User: A histidine on a loop of my target, 6-carboxy-5,6,7,8-tetrahydropterin synthase from Alphaproteobacteria, meets several side chains of an 89-residue minibinder. How do the two proteins fit together?

Target: MVETFKEFTFEAAHQLPPFSGLHGHSFRVSVHLVGAPDPVFGWPANLYEVEKRIEIVRKTLDHTYLNDIEGLSVPSIENIARWIWEQMEDHFPQLDRVAVARGADGQAEGTVYRGRLVN

Starting binder: GLSLEEIDKALAVMEELTDEVFERGYPGDANFVVVRVGNRLLRRKVDEAKKNGGDVDELGKELREIKKAALDYFRENDRYVYEKIKKVV

A model of the two together, with the target as the first chain:
Amino acid sequence: MVETFKEFTFEAAHQLPPFSGLHGHSFRVSVHLVGAPDPVFGWPANLYEVEKRIEIVRKTLDHTYLNDIEGLSVPSIENIARWIWEQMEDHFPQLDRVAVARGADGQAEGTVYRGRLVN
Amino acid sequence: GLSLEEIDKALAVMEELTDEVFERGYPGDANFVVVRVGNRLLRRKVDEAKKNGGDVDELGKELREIKKAALDYFRENDRYVYEKIKKVV
């Protein structure tokens, strides 16, 4: 088995009432794919197709108010990770996890989503 | 306090100035995104208040909060825009 990841960032604003008003973050995202290595390229999935899909997802999130995005009315980092998973899942059966983080060194927080949450 | 018309006009200036910055080459900065999103959210509330009424004092408070966020960002990032936003009511 081989694991490959692709990282991207986006900047967005969100609210989490009653806990927070409007703020913005630079979010760091890591998308991990796991699968049998391609006999020629060694990759677990076609990474050019992964990059194309990631760019669609990034453009949907970047420079936005996340609360307006369908499925992100409560845009915690956990729900953002789940939402990104959902945008990728049907395109890549090799999708292993999505990690989302924000914050500076020593103050950062992040989450890893490995599949659809139940309840 | 400010009237709804004064808030609407002030917000229009805020929108114009921040949209110009975006069109010239937006830097990847979450604090700028907050200013633009803040303007958009207040615009929704102002437009709703023009149709159906609303709490004009609360809208004025929100305008001041967005103005502060804009000043905090532009003080270090665009002196020309900073000086213009300072003059917004």

Expert: The structures and binding effects here are predictions, not measurements, and may be mistaken. That histidine is the target's His63. The binder's Phe22, on helix 1, rests against it, and Tyr26, in the following loop, hydrogen-bonds to it.

Along the binder's helix 2, Ala30 meets target Gly24 and His25, and Val33 meets target Glu11, Ala12 and His63. Binder Val34 touches target Leu22 and His23, while binder Val37 and Leu41 share target Leu22 and Tyr65. Binder Arg44 forms a salt bridge with target Asp68. Each trial is compared with the baseline, the best design so far.

User: Is binding better after Val33→Arg/Arg44→Tyr in the binder, or not?

Expert: It's predicted to be far worse, and the binder can't be placed reliably. Arginine may be too long for the valine's spot against target Glu11, Ala12 and His63, and tyrosine cannot keep the salt bridge to target Asp68. Either could be responsible.

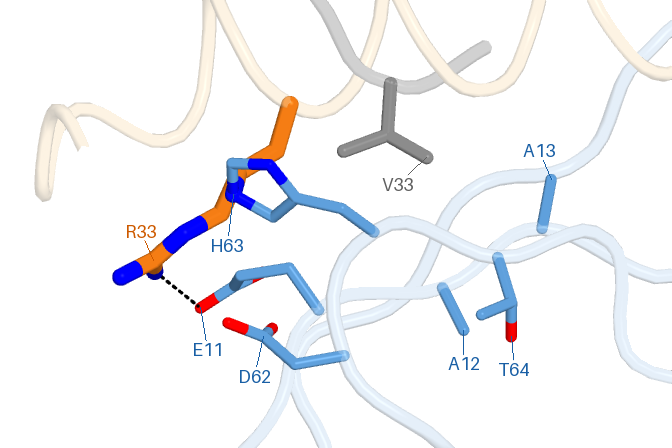
Binder Val33→Arg, with the old side chain gray, the new one orange, and target residues including Glu11, Ala12 and His63 blue. Here and below, any dashes link polar atoms that lie close in one sampled model; the text counts only contacts that most of the models share.

User: If we introduced Gly28→Asp/Ala30→Leu, should we expect the binder to improve?

Expert: No, expect a steep decline, with no dependable bound structure. Binder Gly28 grazes target Glu11, so aspartate might bring like charges together. Leucine may also crowd target Gly24 and His25, where the alanine sits.

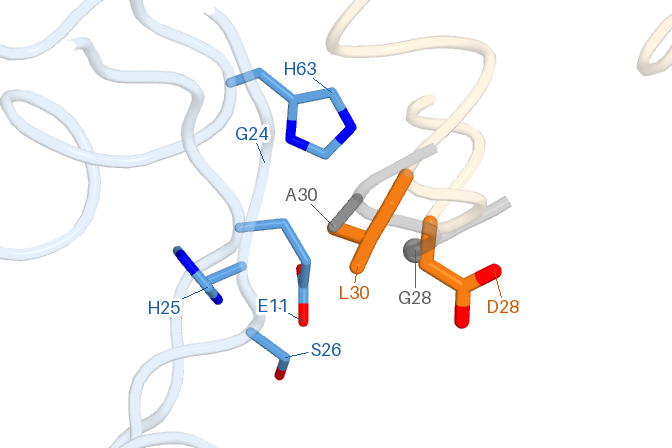
Binder Gly28→Asp/Ala30→Leu near target Glu11, Gly24 and His25.

User: Tell me whether Leu41→Tyr/Arg44→Met affects binding.

Expert: It seems to: predicted binding weakens sharply, and the binder's position becomes uncertain. Methionine has no charge to pair with target Asp68, and tyrosine may fit poorly against target Leu22 and Tyr65.

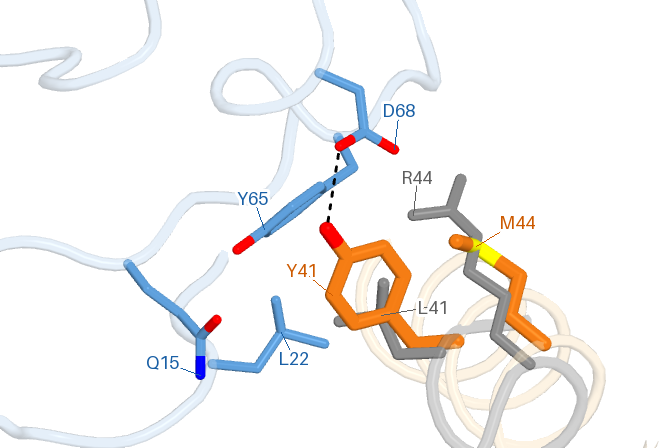
Binder Leu41→Tyr/Arg44→Met near target Leu22, Tyr65 and Asp68.

User: Is the Val34→Ile/Leu41→Lys variant worse at binding than the baseline?

Expert: Yes, far worse in the prediction, which offers no trustworthy arrangement of the chains. Both original side chains touch target Leu22, so extra bulk or a charge beside that hydrophobic residue could be the trouble.

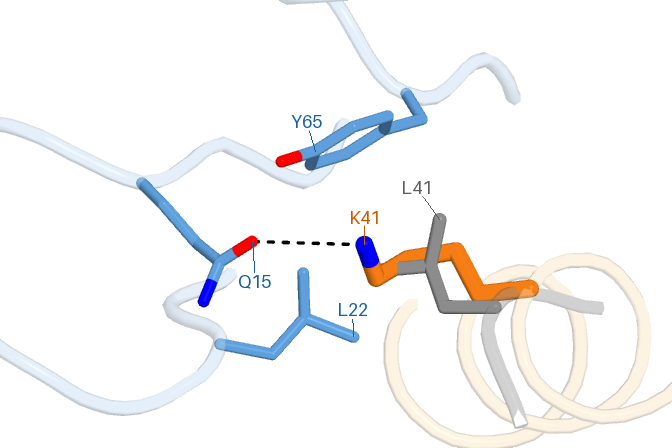
Binder Leu41→Lys near target Gln15, Leu22 and Tyr65.

User: Asp29→Arg/Leu41→Phe: good idea or bad idea for binding?

Expert: Predicted binding drops, so it looks unhelpful. Binder residue 29 still only skims target Glu11, phenylalanine keeps the leucine's contacts with target Leu22 and Tyr65, and the backbone of binder Ala30 gains a hydrogen bond to Glu11. These contacts don't explain the decline.

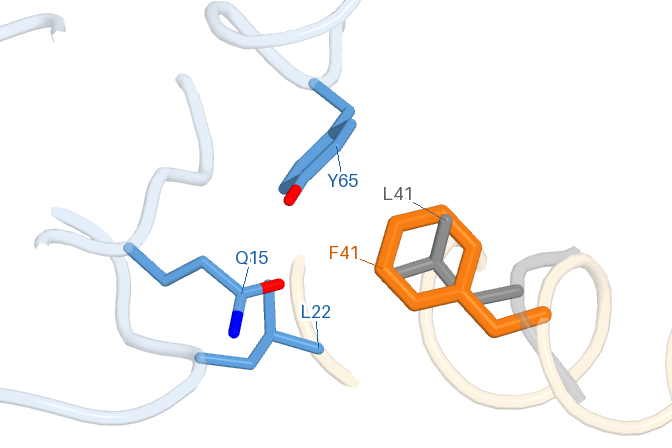
Binder Leu41→Phe near target Gln15, Leu22 and Tyr65.

User: Is the Ala30→Tyr/Leu41→Ile variant predicted to be the better binder?

Expert: No, predicted comparable, so the starting design remains the baseline. Binder Tyr30 keeps target Gly24 and His25, reaches target Ser26 and Glu11, and hydrogen-bonds to Glu11 through its backbone. Isoleucine, aliphatic like leucine, retains target Leu22 and Tyr65. Position 30 can apparently hold a large side chain, so size alone is a poor explanation for the earlier trial with leucine there.

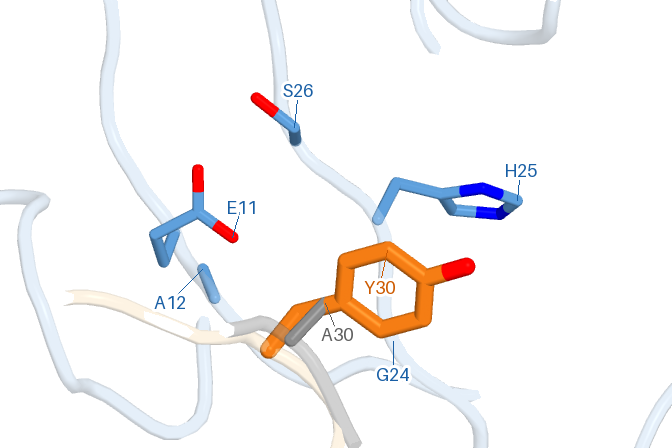
Binder Ala30→Tyr near target Glu11, Gly24, His25 and Ser26.

User: Is binding better after Val34→Tyr/Val37→Phe, or not?

Expert: It's computed to be much worse, with no reliable docking arrangement. Binder Val34 lies against target Leu22 and His23, and binder Val37 against target Ala13, Leu22 and Tyr65. Aromatic rings in place of these compact side chains may push helix 2 away.

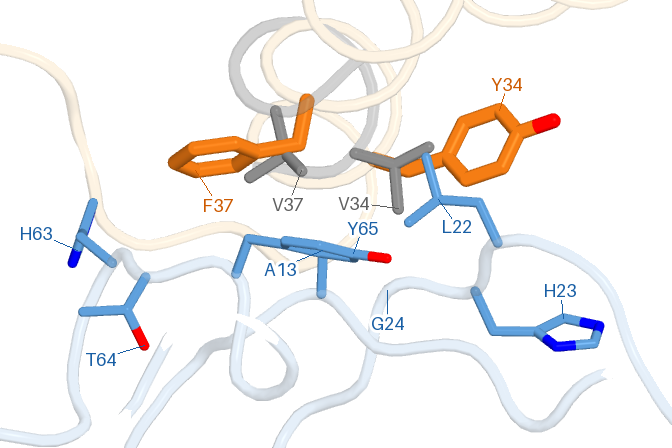
Binder Val34→Tyr/Val37→Phe near target Ala13, Leu22, His23 and Tyr65.

User: If we introduced Thr18→Val/Leu41→Met, should we expect an improvement?

Expert: No, expect a decline. Binder residue 18, on helix 1, makes no consistent target contact either way. Methionine keeps target Tyr65 but loses target Leu22, perhaps because an unbranched chain fills that space less well. At target His63, binder Phe32 gains a contact while binder Tyr26 loses its hydrogen bond.

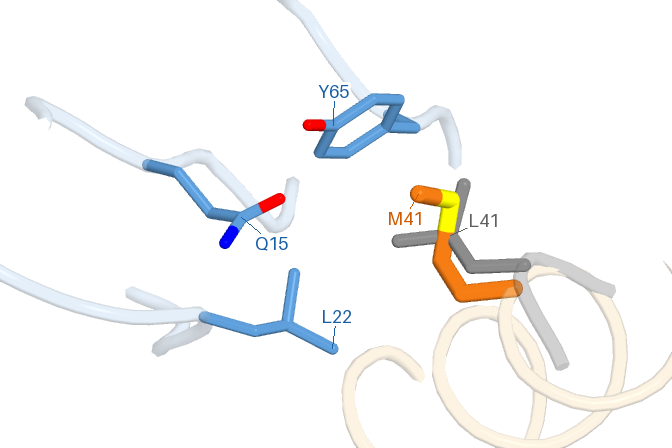
Binder Leu41→Met near target Gln15, Leu22 and Tyr65.

User: Tell me whether Val37→Leu/Arg44→Tyr affects binding.

Expert: It seems to: modelled binding weakens greatly, leaving the complex unresolved. Leucine is only one carbon larger than valine, but branches differently and may not suit target Ala13, Leu22 and Tyr65. Removing the salt bridge to target Asp68 could equally account for it.

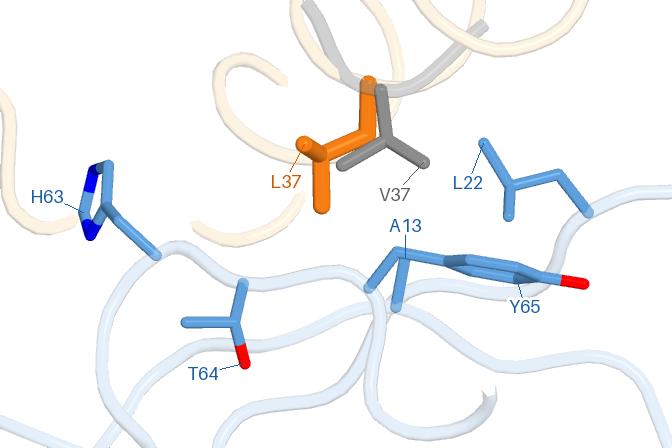
Binder Val37→Leu near target Ala13, Leu22 and Tyr65.

User: Is the Val37→Tyr/Arg40→Trp variant worse than the baseline?

Expert: Yes, predicted far worse, with no clear placement on the target. Binder Arg40 only brushes target Thr64 and Tyr65, whereas binder Val37 sits against Tyr65 and its neighbours. Two large rings, one helical turn apart, plausibly overfill this area.

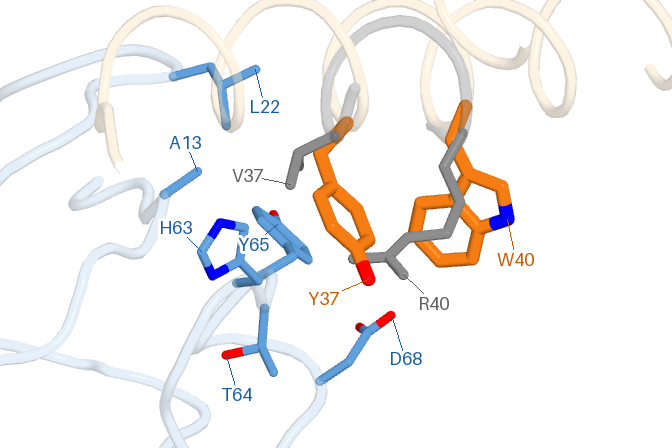
Binder Val37→Tyr/Arg40→Trp near target Ala13, Leu22, Thr64 and Tyr65.

User: Gly28→Lys/Leu59→Gln: good idea or bad idea?

Expert: Good idea by the prediction: affinity rises, and this becomes the baseline. Where glycine hardly reaches target Glu11, binder Lys28 lies against it, forms a salt bridge with it and hydrogen-bonds to target Thr9. Binder Tyr26 loses its hydrogen bond to target His63. The new charge pair is the likeliest benefit, but binder Gln59, on helix 3 without stable target contact, could contribute indirectly.

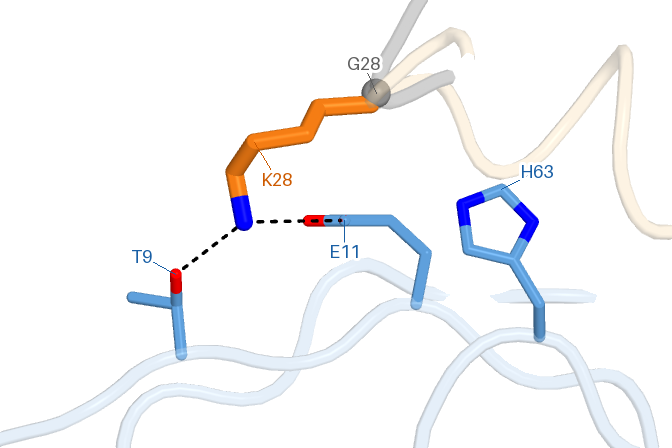
Binder Gly28→Lys near target Thr9, Glu11 and His63.

User: Is the Asp29→Ser/Leu41→Lys variant predicted to be the better binder?

Expert: No, predicted far worse. Serine, like aspartate, just skims target Glu11. Binder Lys41 hydrogen-bonds to target Gln15 and Tyr65 but loses target Leu22, while binder Tyr26 picks up target Asp62. The new polar bonds may not repay the lost hydrophobic contact.

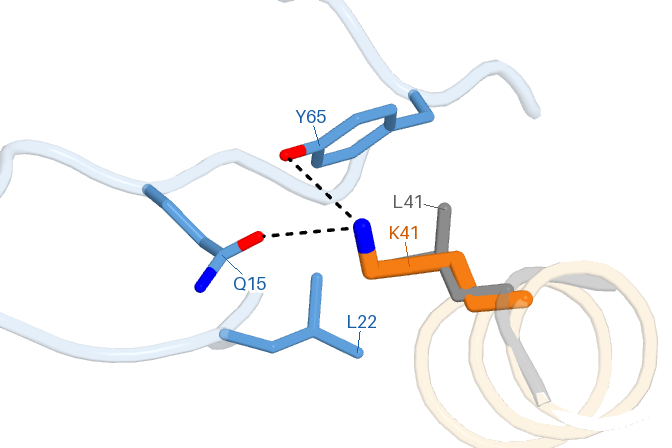
Binder Leu41→Lys near target Gln15, Leu22 and Tyr65.

User: Is binding better after Lys28→Arg/Phe32→Gln, or not?

Expert: It's expected to be much worse. Arginine keeps the positive charge but leaves target Thr9 and Glu11 to hydrogen-bond with target His63. Glutamine also bonds to His63, which the phenylalanine only grazes. Meanwhile binder Phe22 loses His63 and binder Leu41 loses target Leu22, suggesting that the new bonds come with a wider disturbance of the interface.

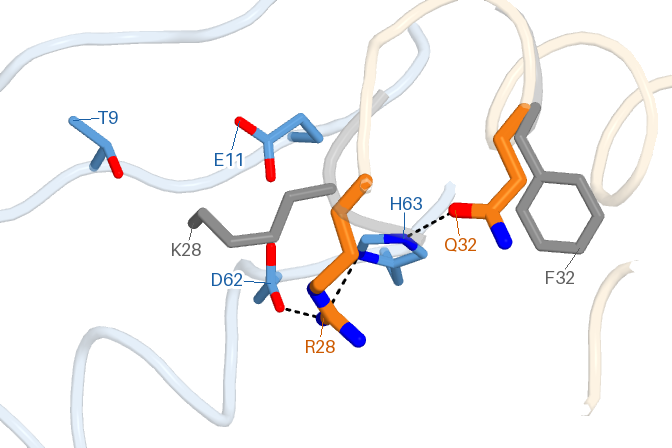
Binder Lys28→Arg/Phe32→Gln near target Thr9, Glu11 and His63.

User: If we introduced Glu58→Ala/Phe74→Tyr, should we expect the binder to improve?

Expert: Yes, improvement is expected, and both mutations join the baseline. They sit on helix 3, with no consistent target contact before or after, so contacts don't explain the gain. An effect on the binder's own fold is possible.

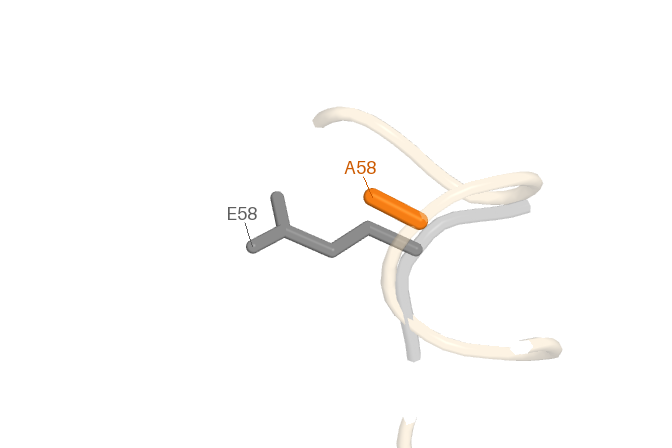
Binder Glu58→Ala, with no target residue close enough to be drawn.

User: Tell me whether Tyr26→Leu/Val34→Ile affects binding.

Expert: It seems to: predicted binding weakens sharply. In the baseline, binder Tyr26 hydrogen-bonds to target Asp62 and leans on target His63. Leucine, lacking the hydroxyl and ring, keeps neither contact. Isoleucine retains the valine's contact with target His23 and adds target Gly24. Losing the tyrosine looks costly, though the isoleucine may share the blame.

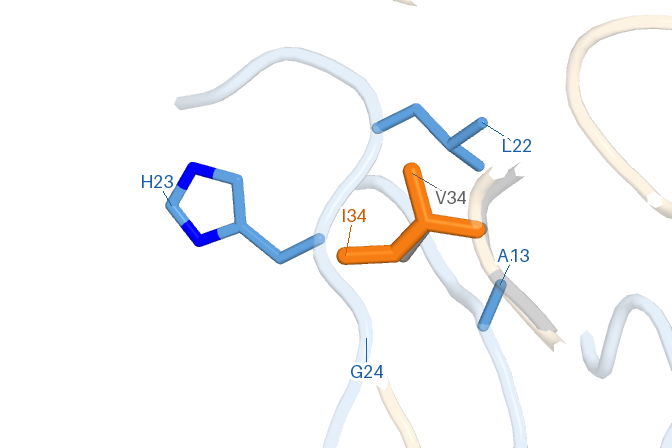
Binder Val34→Ile near target Leu22, His23 and Gly24.

User: Is the Glu5→Lys/Arg40→Met variant worse than the baseline?

Expert: No, they're predicted to be comparable, and the baseline stays. Binder residue 5, on helix 1, has no lasting target contact in either form. Methionine settles against target Tyr65, which the arginine only brushes, without a net benefit for the pair.

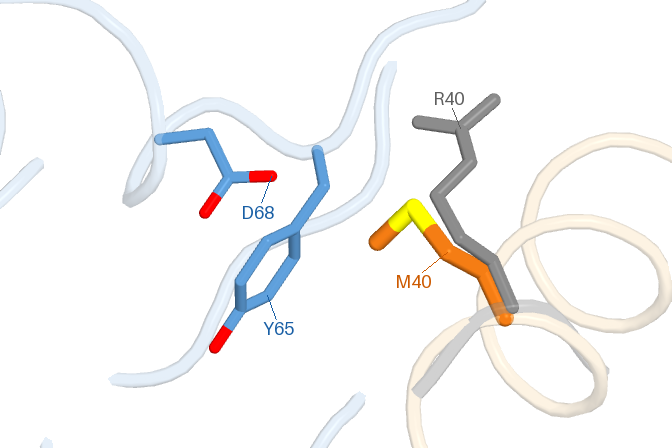
Binder Arg40→Met near target Tyr65 and Asp68.

User: Val34→Leu/Leu41→Glu: good idea or bad idea?

Expert: Bad idea by the prediction: binding drops steeply. Binder Leu34 keeps target His23 and adds target Leu22. Binder Glu41 keeps target Tyr65 but loses Leu22 and brings a negative charge close to target Asp68. Repulsion and lost hydrophobic contact are both plausible causes.

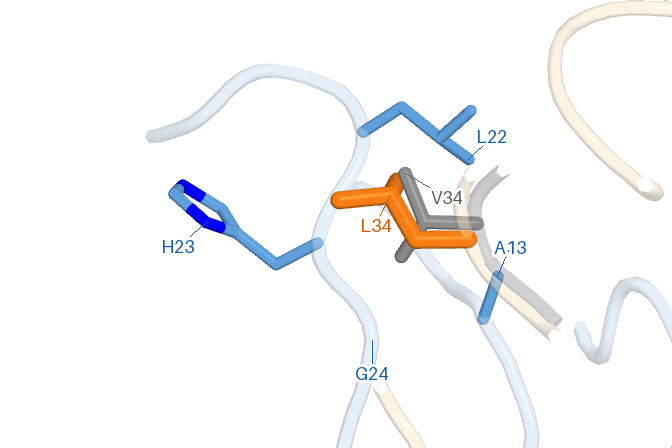
Binder Val34→Leu near target Leu22, His23 and Gly24.

User: Which design comes out best, and what does this target want from a binder?

Expert: The best carries Gly28→Lys/Glu58→Ala/Leu59→Gln/Phe74→Tyr. It is predicted to bind far better than the start, with a confidently modelled interface.

Final binder: GLSLEEIDKALAVMEELTDEVFERGYPKDANFVVVRVGNRLLRRKVDEAKKNGGDVDAQGKELREIKKAALDYYRENDRYVYEKIKKVV

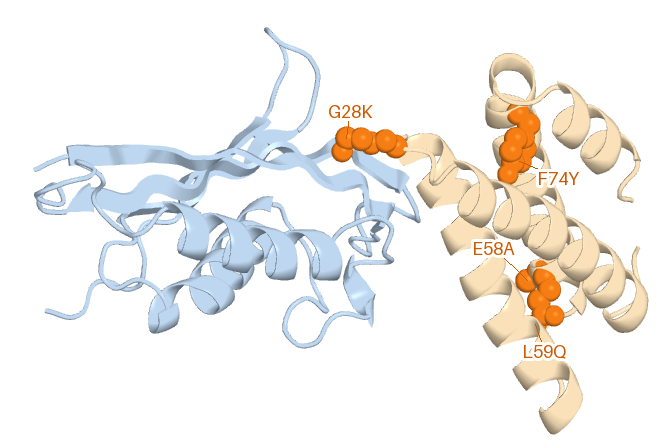
The final complex, with the target pale blue, the binder pale orange and side chains that differ from the start as orange spheres.

Every trial pairs two mutations, so preferences at single positions are inferences. The predictions favor a compact hydrophobic face on the binder's helix 2: valines at 33, 34 and 37, and leucine or possibly isoleucine at 41, spanning target Leu22 and Tyr65. They favor aromatic binder residues Phe22 and Tyr26 against target His63, with the tyrosine also bonding to target Asp62. Two salt bridges flank the hydrophobic face, from binder Lys28 to target Glu11 and from binder Arg44 to target Asp68. Binder positions 30 and 40 appear more tolerant, accepting tyrosine and methionine respectively.

The predictions disfavor designs that enlarge those valines, put a charge, a ring or methionine at 41, or replace Tyr26 or Arg44. Even arginine at 28 may be no substitute for lysine.